Biochemist: Which surface of the target does this nanobody cover? The target is the HTH-type transcriptional regulator SutR from Sporomusaceae, possibly just one domain of it.

Target: MSFGKNVKLARIEKKLSLQELASLSGVSVSMLSKIERGEKTPTIRVAAQIAQGLRLSISYLLNDDFHASVSIVKKNQRKVLYDPVSKIESLIVSPANDVSALKIFQVSLPKSASTGTLPPLNAGGRIYLIVAKGKITVLLDSGIYDLAEGDCILFDANVTHEILNSGDDEAQYFSINDRYGLKLIPPAEFE

Starting nanobody: QVQLVESGGGLVQAGDSLTLSCAASGRISSRSYFGWFRQHPGKEREFVASIYWRVPVTYYADSVKGRFTISRDDVKNMVYLQMNSLKPEDTAVYYCAAMGRGGRLAVPESYDYWGQGTQVTVSS

The two are predicted to dock like this:
Amino acid sequence: MSFGKNVKLARIEKKLSLQELASLSGVSVSMLSKIERGEKTPTIRVAAQIAQGLRLSISYLLNDDFHASVSIVKKNQRKVLYDPVSKIESLIVSPANDVSALKIFQVSLPKSASTGTLPPLNAGGRIYLIVAKGKITVLLDSGIYDLAEGDCILFDANVTHEILNSGDDEAQYFSINDRYGLKLIPPAEFE
Amino acid sequence: QVQLVESGGGLVQAGDSLTLSCAASGRISSRSYFGWFRQHPGKEREFVASIYWRVPVTYYADSVKGRFTISRDDVKNMVYLQMNSLKPEDTAVYYCAAMGRGGRLAVPESYDYWGQGTQVTVSS
Repeated sequence: MSFGKNVKLARIEKKLSLQELASLSGVSVSMLSKIERGEKTPTIRVAAQIAQGLRLSISYLLNDDFHASVSIVKKNQRKVLYDPVSKIESLIVSPANDVSALKIFQVSLPKSASTGTLPPLNAGGRIYLIVAKGKITVLLDSGIYDLAEGDCILFDANVTHEILNSGDDEAQYFSINDRYGLKLIPPAEFE
Repeated sequence: QVQLVESGGGLVQAGDSLTLSCAASGRISSRSYFGWFRQHPGKEREFVASIYWRVPVTYYADSVKGRFTISRDDVKNMVYLQMNSLKPEDTAVYYCAAMGRGGRLAVPESYDYWGQGTQVTVSS
């Protein structure tokens, strides 16, 4: 039973007791316990109450491959944003589902191109830029950062920023926009 | 609206130096780029140099690298082009321009505001 397992995993990840989830969802502890063990199948209304209590979508909890869900965006399915003045091309390379906290763009800048001022993301959001080709300059309120091919920069995305192609040829970078500020696993946990 | 007025043009000898000035007035965004372009007789405008207003990030055409320096004074709202080691090939009308949005720094169509131009003539 994938729904009950997904509820239990989500509850434990959010560090909620059964009593706490019961309070948040309006579903009794007894019912939650039975649903988590697969002993009872919830109605749509009860499933919606549990999802609301966890602050998750009901479709997220109903996914049969909750921890192994796969989404593929093929190259020919990418949405393209093109600015005819700068001739900058931005490809949306990440899946377009609303539950994703990350959006990934591939940006191509012709010689001498500047994005102009790019808007901030949500408070707590962060941006990673990885140079795939050529050289870029990242203009922040805090300073100017020159990046070569292979370099990566991370900055708080609650500020405006601007990207300039500082090299002699076309430049490309990936922008990974973390709109909600996901926690990183500390390096010591991988040793 | 930004208004731009160039000055400092004139007749000089090959090898001389000359400084062009561009007085900027009106509403100047700190996120603007300012550029110098030049137009040779019968030719289209060509890029010379650009500078980011808030911090002095510069970009130069290959033909002027090492000889020309763009700078700005944010107290006086001035943009300067110091031209050293002038050659007869540098003879042109020089234009100051400003870009208020993203674009290509070396492309005239990316610039929203233009000055009237100042003549520089370099005799051999």

Structural biologist: It covers a patch of strands and loops, including target V85 to I88, P110 to S114, L139, I144, E162 and L164. Numbering runs sequentially along each chain, not by an antibody scheme. All structures and changes in binding here are computed, not measured. Each mutant is built on and compared with the best design so far, the reference.

Biochemist: The first mutant has V to A at position 55 and R to Y at position 104. What do the old residues touch?

Structural biologist: V55, in CDR2, rests against target I144, and R104, in CDR3, against target S86, K87 and A113. The mutant ranks worse. Its pose is uncertain, so neither replacement can be singled out.

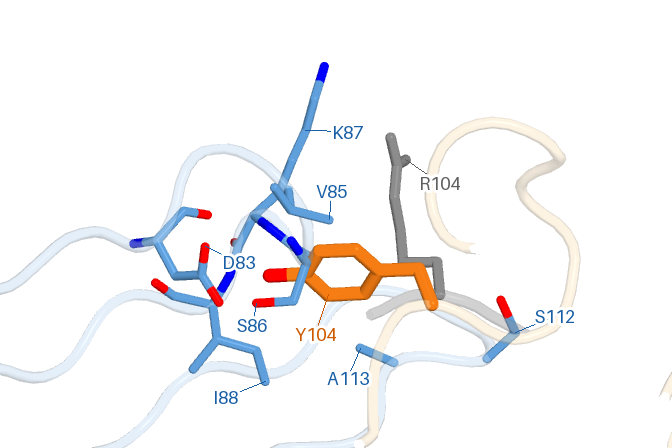
R to Y at position 104, overlaid on the reference pose near target S86, K87 and A113, with old side chains gray, new ones orange and target residues blue. Dashes in these pictures mark polar contacts in a single prediction; the text counts only contacts that most of the models share.

Biochemist: What about G to L at position 103, R to G at 104 and A to I at 106?

Structural biologist: G103 makes a backbone hydrogen bond with target S114, R104 sits by target K87, and A106 grazes target S112. The predicted effect is negative. No reliable pose emerges, though a side chain at 103 might crowd the backbone pairing.

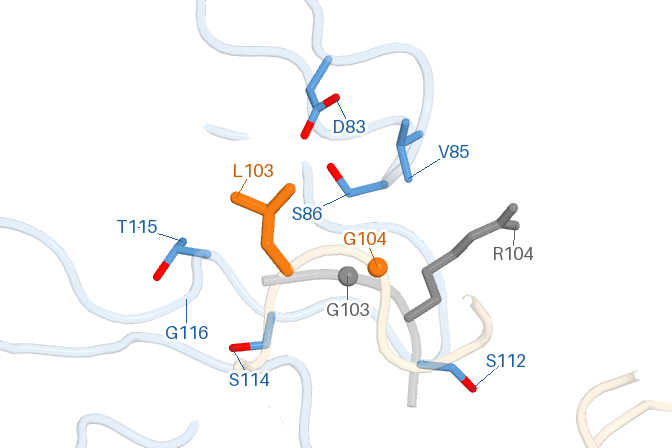
G to L at position 103 and R to G at 104, near target V85, S86 and S114.

Biochemist: And R to L at position 31, Y to Q at 33 and G to H at 103?

Structural biologist: In CDR1, R31 forms a salt bridge with target D141 and a hydrogen bond with T160, while Y33 hydrogen-bonds to target E162. G103 pairs with target S114. This is predicted to destabilize the complex. The placement is unclear, but three polar contacts are at risk together.

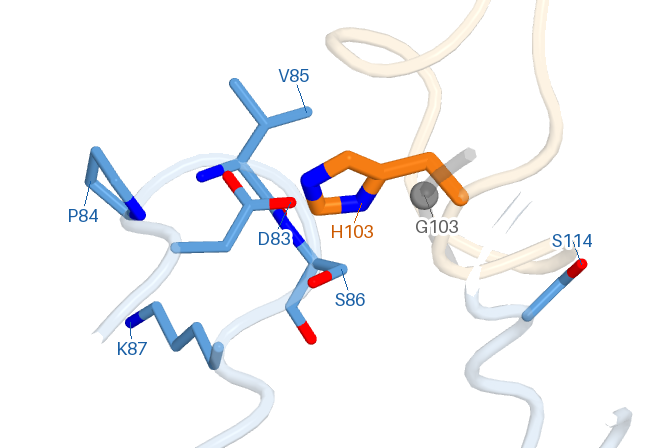
G to H at position 103, overlaid on the reference pose near target V85, S86 and S114.

Biochemist: Take G to D at position 103 with L to R at 105.

Structural biologist: Their backbones pair with target S114 and S112 respectively, and L105 leans on target L164. The mutant is predicted to bind more weakly. There is no dependable pose, but new charges may suit this snug site poorly.

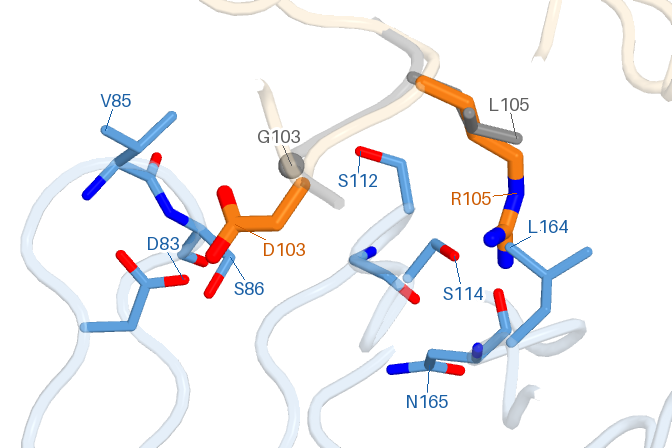
G to D at position 103 and L to R at 105, overlaid on the reference pose near target S112, S114 and L164.

Biochemist: How do Y to M at position 52, R to L at 54 and V to I at 55 fare?

Structural biologist: Y52 contacts target L139, R54 hydrogen-bonds to the backbone of target L140, and V55 meets target I144. The combination ranks worse. Leucine cannot supply that hydrogen bond, but with the pose unresolved, the cause stays open.

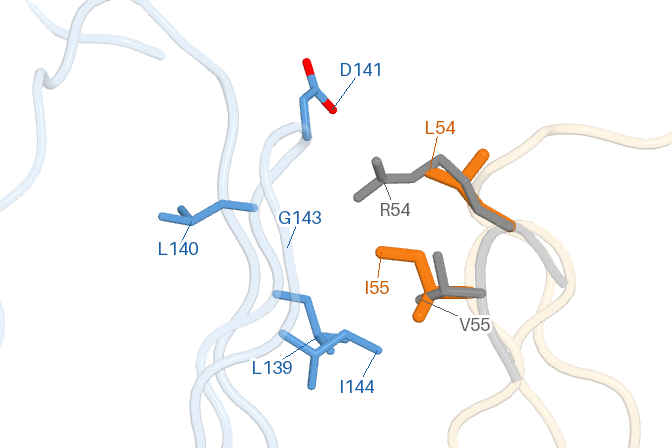
R to L at position 54 and V to I at 55, overlaid on the reference pose near target L139, L140 and I144.

Biochemist: What of Y to W at position 59, R to I at 104 and L to T at 105?

Structural biologist: Y59 and L105 both engage target S112, and R104 holds its positive charge near target K87. This mutant ranks far better and becomes the reference. W59 adds a hydrogen bond to the backbone of target N165. I104 nestles against target K87 and P110, while T105 keeps the backbone pairing with S112 and adds another hydrogen bond to it. Binder R31 also trades target D141 for E162. Relieved repulsion and extra hydrogen bonds probably help, though their shares are unknown.

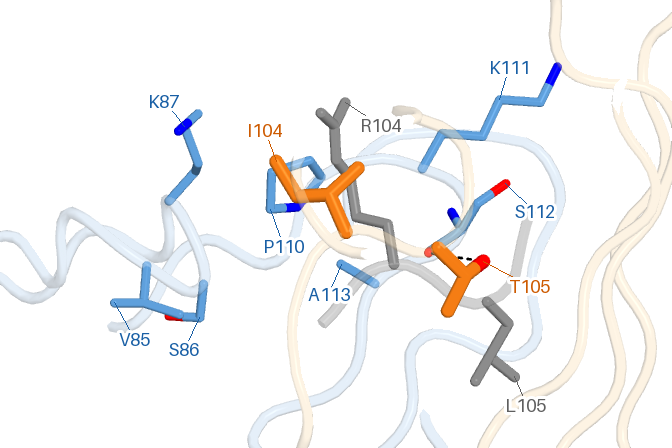
R to I at position 104 and L to T at 105, near target K87, P110 and S112.

Biochemist: Now Y to M at position 33, Y to F at 52 and V to T at 55?

Structural biologist: In this reference, Y33 hydrogen-bonds to target S114, Y52 does so to target E162, and V55 touches target L139 and I144. The predicted effect is strongly negative. M33 hardly reaches S114, F52 keeps its packing without the hydrogen bond, and T55 loses L139. Binder R31 and R54 also lose salt bridges to E162, so thinner packing and fewer polar contacts may both contribute.

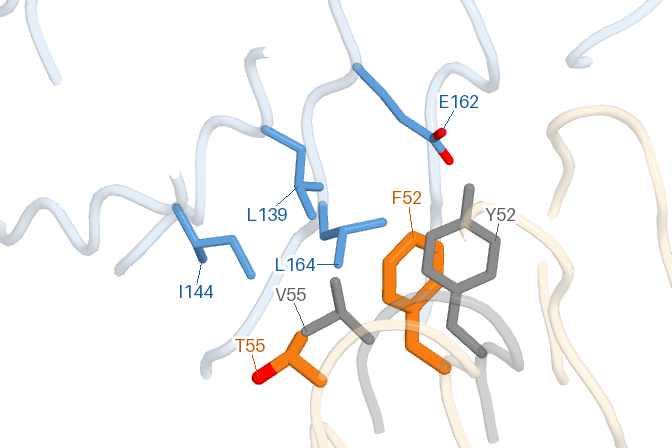
Y to F at position 52 and V to T at 55, near target L139, I144 and E162.

Biochemist: Suppose we have W to Y at position 59, G to Y at 103 and T to Y at 105.

Structural biologist: Those residues hydrogen-bond to the backbone of target N165, S114 and S112, respectively. The mutant is predicted to bind much more weakly. It has no trustworthy pose; two new rings may overfill the space beside CDR3.

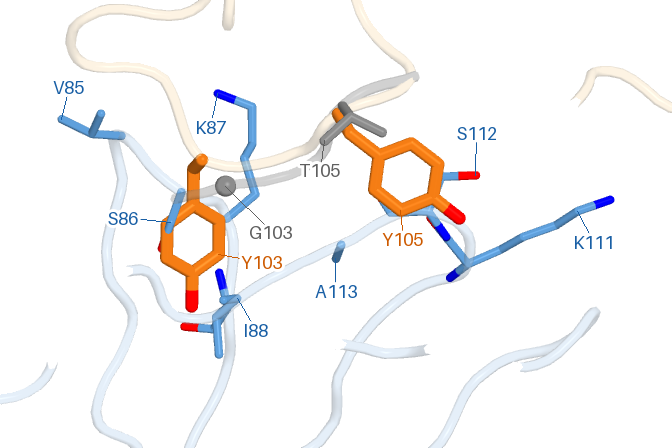
G to Y at position 103 and T to Y at 105, overlaid on the reference pose near target S86, S112 and A113.

Biochemist: What happens with E to G at position 109 and S to L at 110?

Structural biologist: Binder E109 has no lasting target contact, and S110 just brushes target V85. The pair is predicted to be advantageous and is carried forward. G109 still makes no steady contact, L110 lightly touches target V85 to K87, and the backbone of binder A106 gains a hydrogen bond to target S112. The loop may settle better, but these small differences explain little.

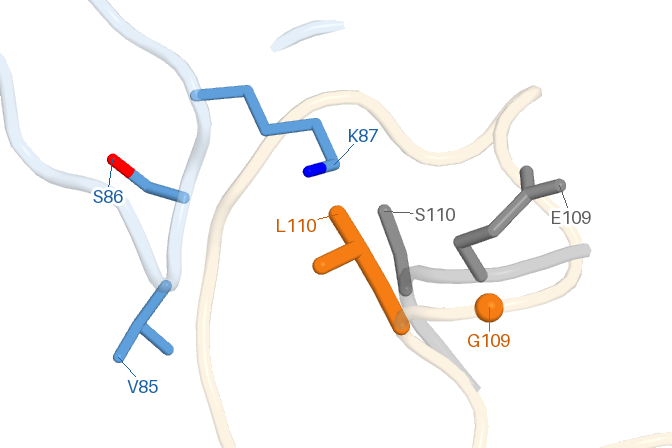
E to G at position 109 and S to L at 110, near target V85, S86 and K87.

Biochemist: And Y to P at position 52 with A to V at 106?

Structural biologist: Y52 lies against target L139, E162 and L164 and hydrogen-bonds to E162. A106 has its backbone bond to target S112. The mutant is predicted to stabilize the complex, making it the new reference. P52 retains only L164, and V106 merely skims S112. However, binder Y33 gains a hydrogen bond to target E162, and R31 one to target T160. Removing the ring at 52 may let CDR1 fit more closely.

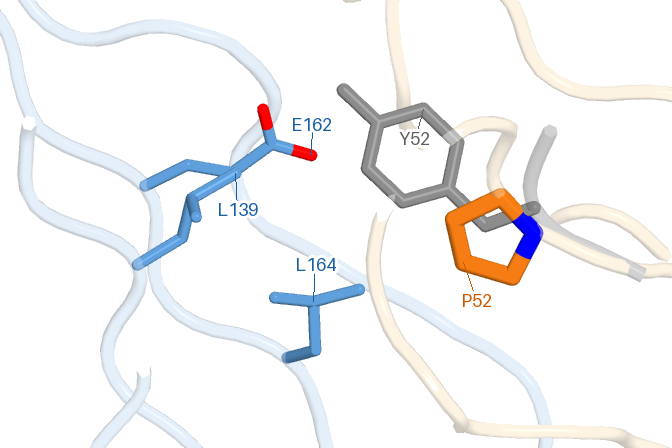
Y to P at position 52, near target L139, E162 and L164.

Biochemist: How about S to D at position 29 and Y to I at 33?

Structural biologist: S29 makes no steady contact, whereas Y33 hydrogen-bonds to target S114 and E162 and covers L164. The predicted effect is negative. D29 finds no partner, I33 scarcely meets S114, and binder G103 loses a hydrogen bond to that serine. Isoleucine lacks tyrosine's reach and hydroxyl, which probably accounts for the drop.

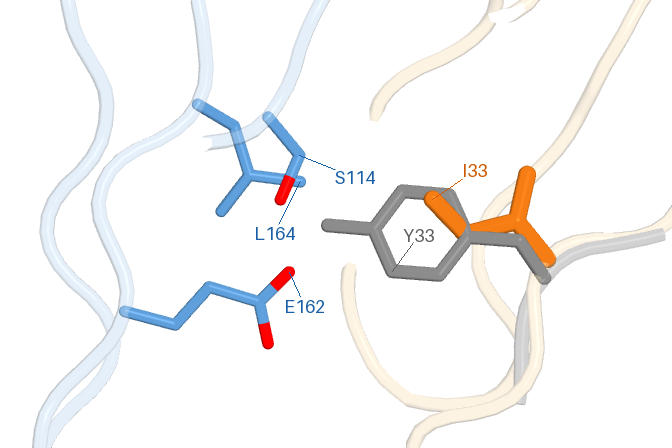
Y to I at position 33, near target S114, E162 and L164.

Biochemist: Consider W to Y at position 59 and T to L at 105.

Structural biologist: W59 spans target S112, A113, L164 and N165, and T105 bonds twice to the S112 backbone. Restoring the starting residues is predicted to be very damaging. Y59 keeps the N165 hydrogen bond but loses A113 and L164, while L105 keeps only one bond to S112. The broader ring, the threonine hydroxyl or both seem to matter.

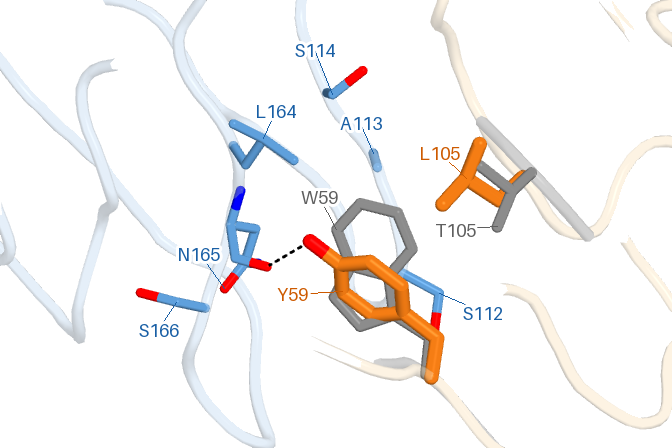
W to Y at position 59 and T to L at 105, near target S112, A113, L164 and N165.

Biochemist: What about R to F at position 31 and L to F at 110?

Structural biologist: R31 hydrogen-bonds to target T117 and T160, and L110 now rests on target K87. This ranks far worse. The pose is too uncertain to read, although phenylalanine cannot make arginine's hydrogen bonds.

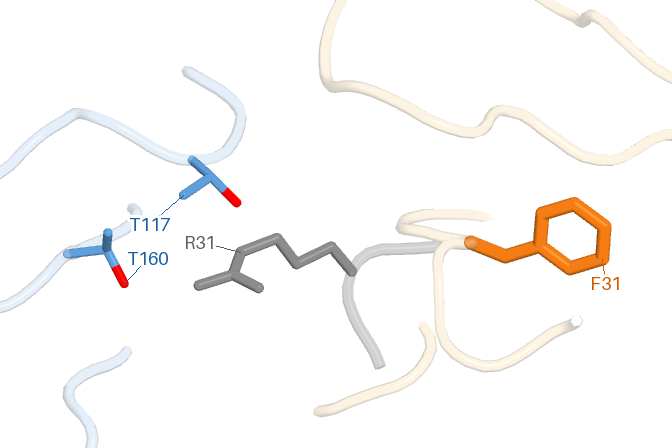
R to F at position 31, overlaid on the reference pose near target T117 and T160.

Biochemist: And Y to I at position 33 with I to M at 104?

Structural biologist: Y33 bridges target S114 and E162. I104 fits among target K87, I88, P110 and A113, its backbone paired with S86. The mutant is predicted to bind more weakly. I33 again makes almost no contact, and M104 loses I88 and A113. Since I33 appears in another lower-ranked mutant, methionine may not be at fault.

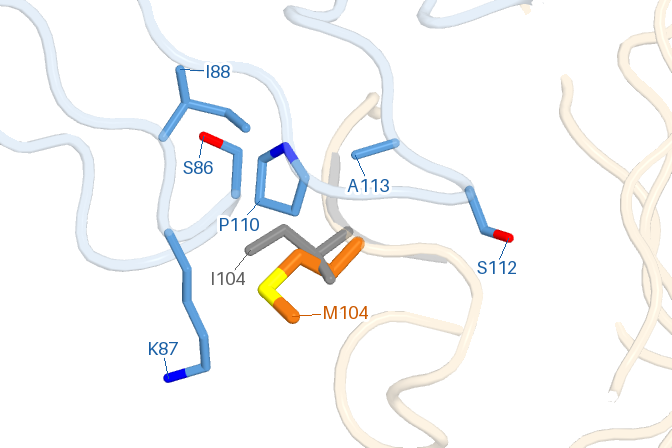
I to M at position 104, near target K87, I88, P110 and A113.

Biochemist: What of G to E at position 103 and I to L at 104?

Structural biologist: G103 hydrogen-bonds twice to target S114, and I104 occupies that site beside target K87. The pair is predicted to destabilize the complex greatly. No convincing pose results, as with every replacement of G103, which suggests little room there, though it is never replaced alone.

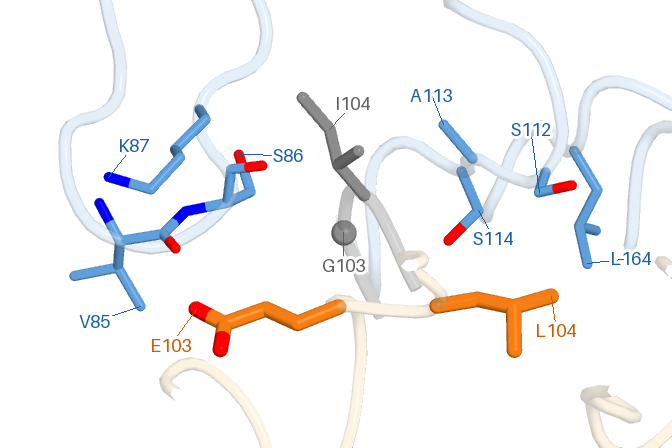
G to E at position 103 and I to L at 104, overlaid on the reference pose near target S86, K87 and S114.

Biochemist: Which design comes out best overall?

Structural biologist: The one carrying P52, W59, I104, T105, V106, G109 and L110. It ranks far better than the start, and its interface is predicted with confidence.

Final nanobody: QVQLVESGGGLVQAGDSLTLSCAASGRISSRSYFGWFRQHPGKEREFVASIPWRVPVTWYADSVKGRFTISRDDVKNMVYLQMNSLKPEDTAVYYCAAMGRGGITVVPGLYDYWGQGTQVTVSS

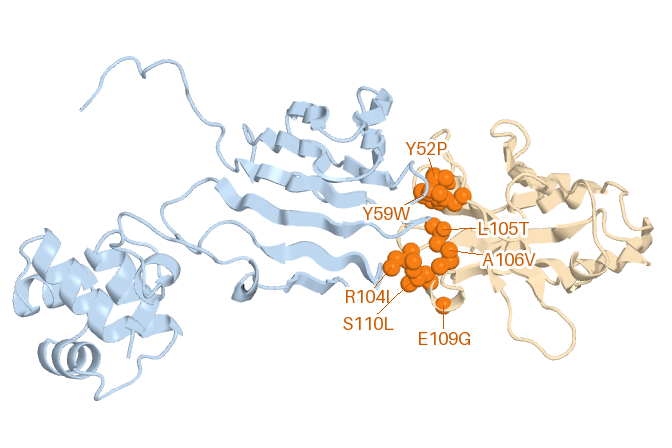
The final complex, with the target pale blue, the binder pale orange and side chains that differ from the start as orange spheres.

Biochemist: So what does this target want from a binder?

Structural biologist: The predictions favor a CDR3 whose backbone pairs with target S86, S112 and S114. That goes with glycine at binder position 103, a branched nonpolar residue such as isoleucine at 104 beside target K87, and small, polar threonine at 105. Around target L139, I144 and L164 they favor nonpolar cover from binder P52, V55 and the broad W59 ring. Binder Y33 and R31 supply long, hydrogen-bonding side chains for target S114, E162, T117 and T160, and framework D62 and K65 form salt bridges with target K111 and D168.

They argue against a side chain at 103, positive charge at 104, bulk at 105 and loss of the polar groups at 31 and 33. Because every mutant combines replacements, each of these preferences remains an inference.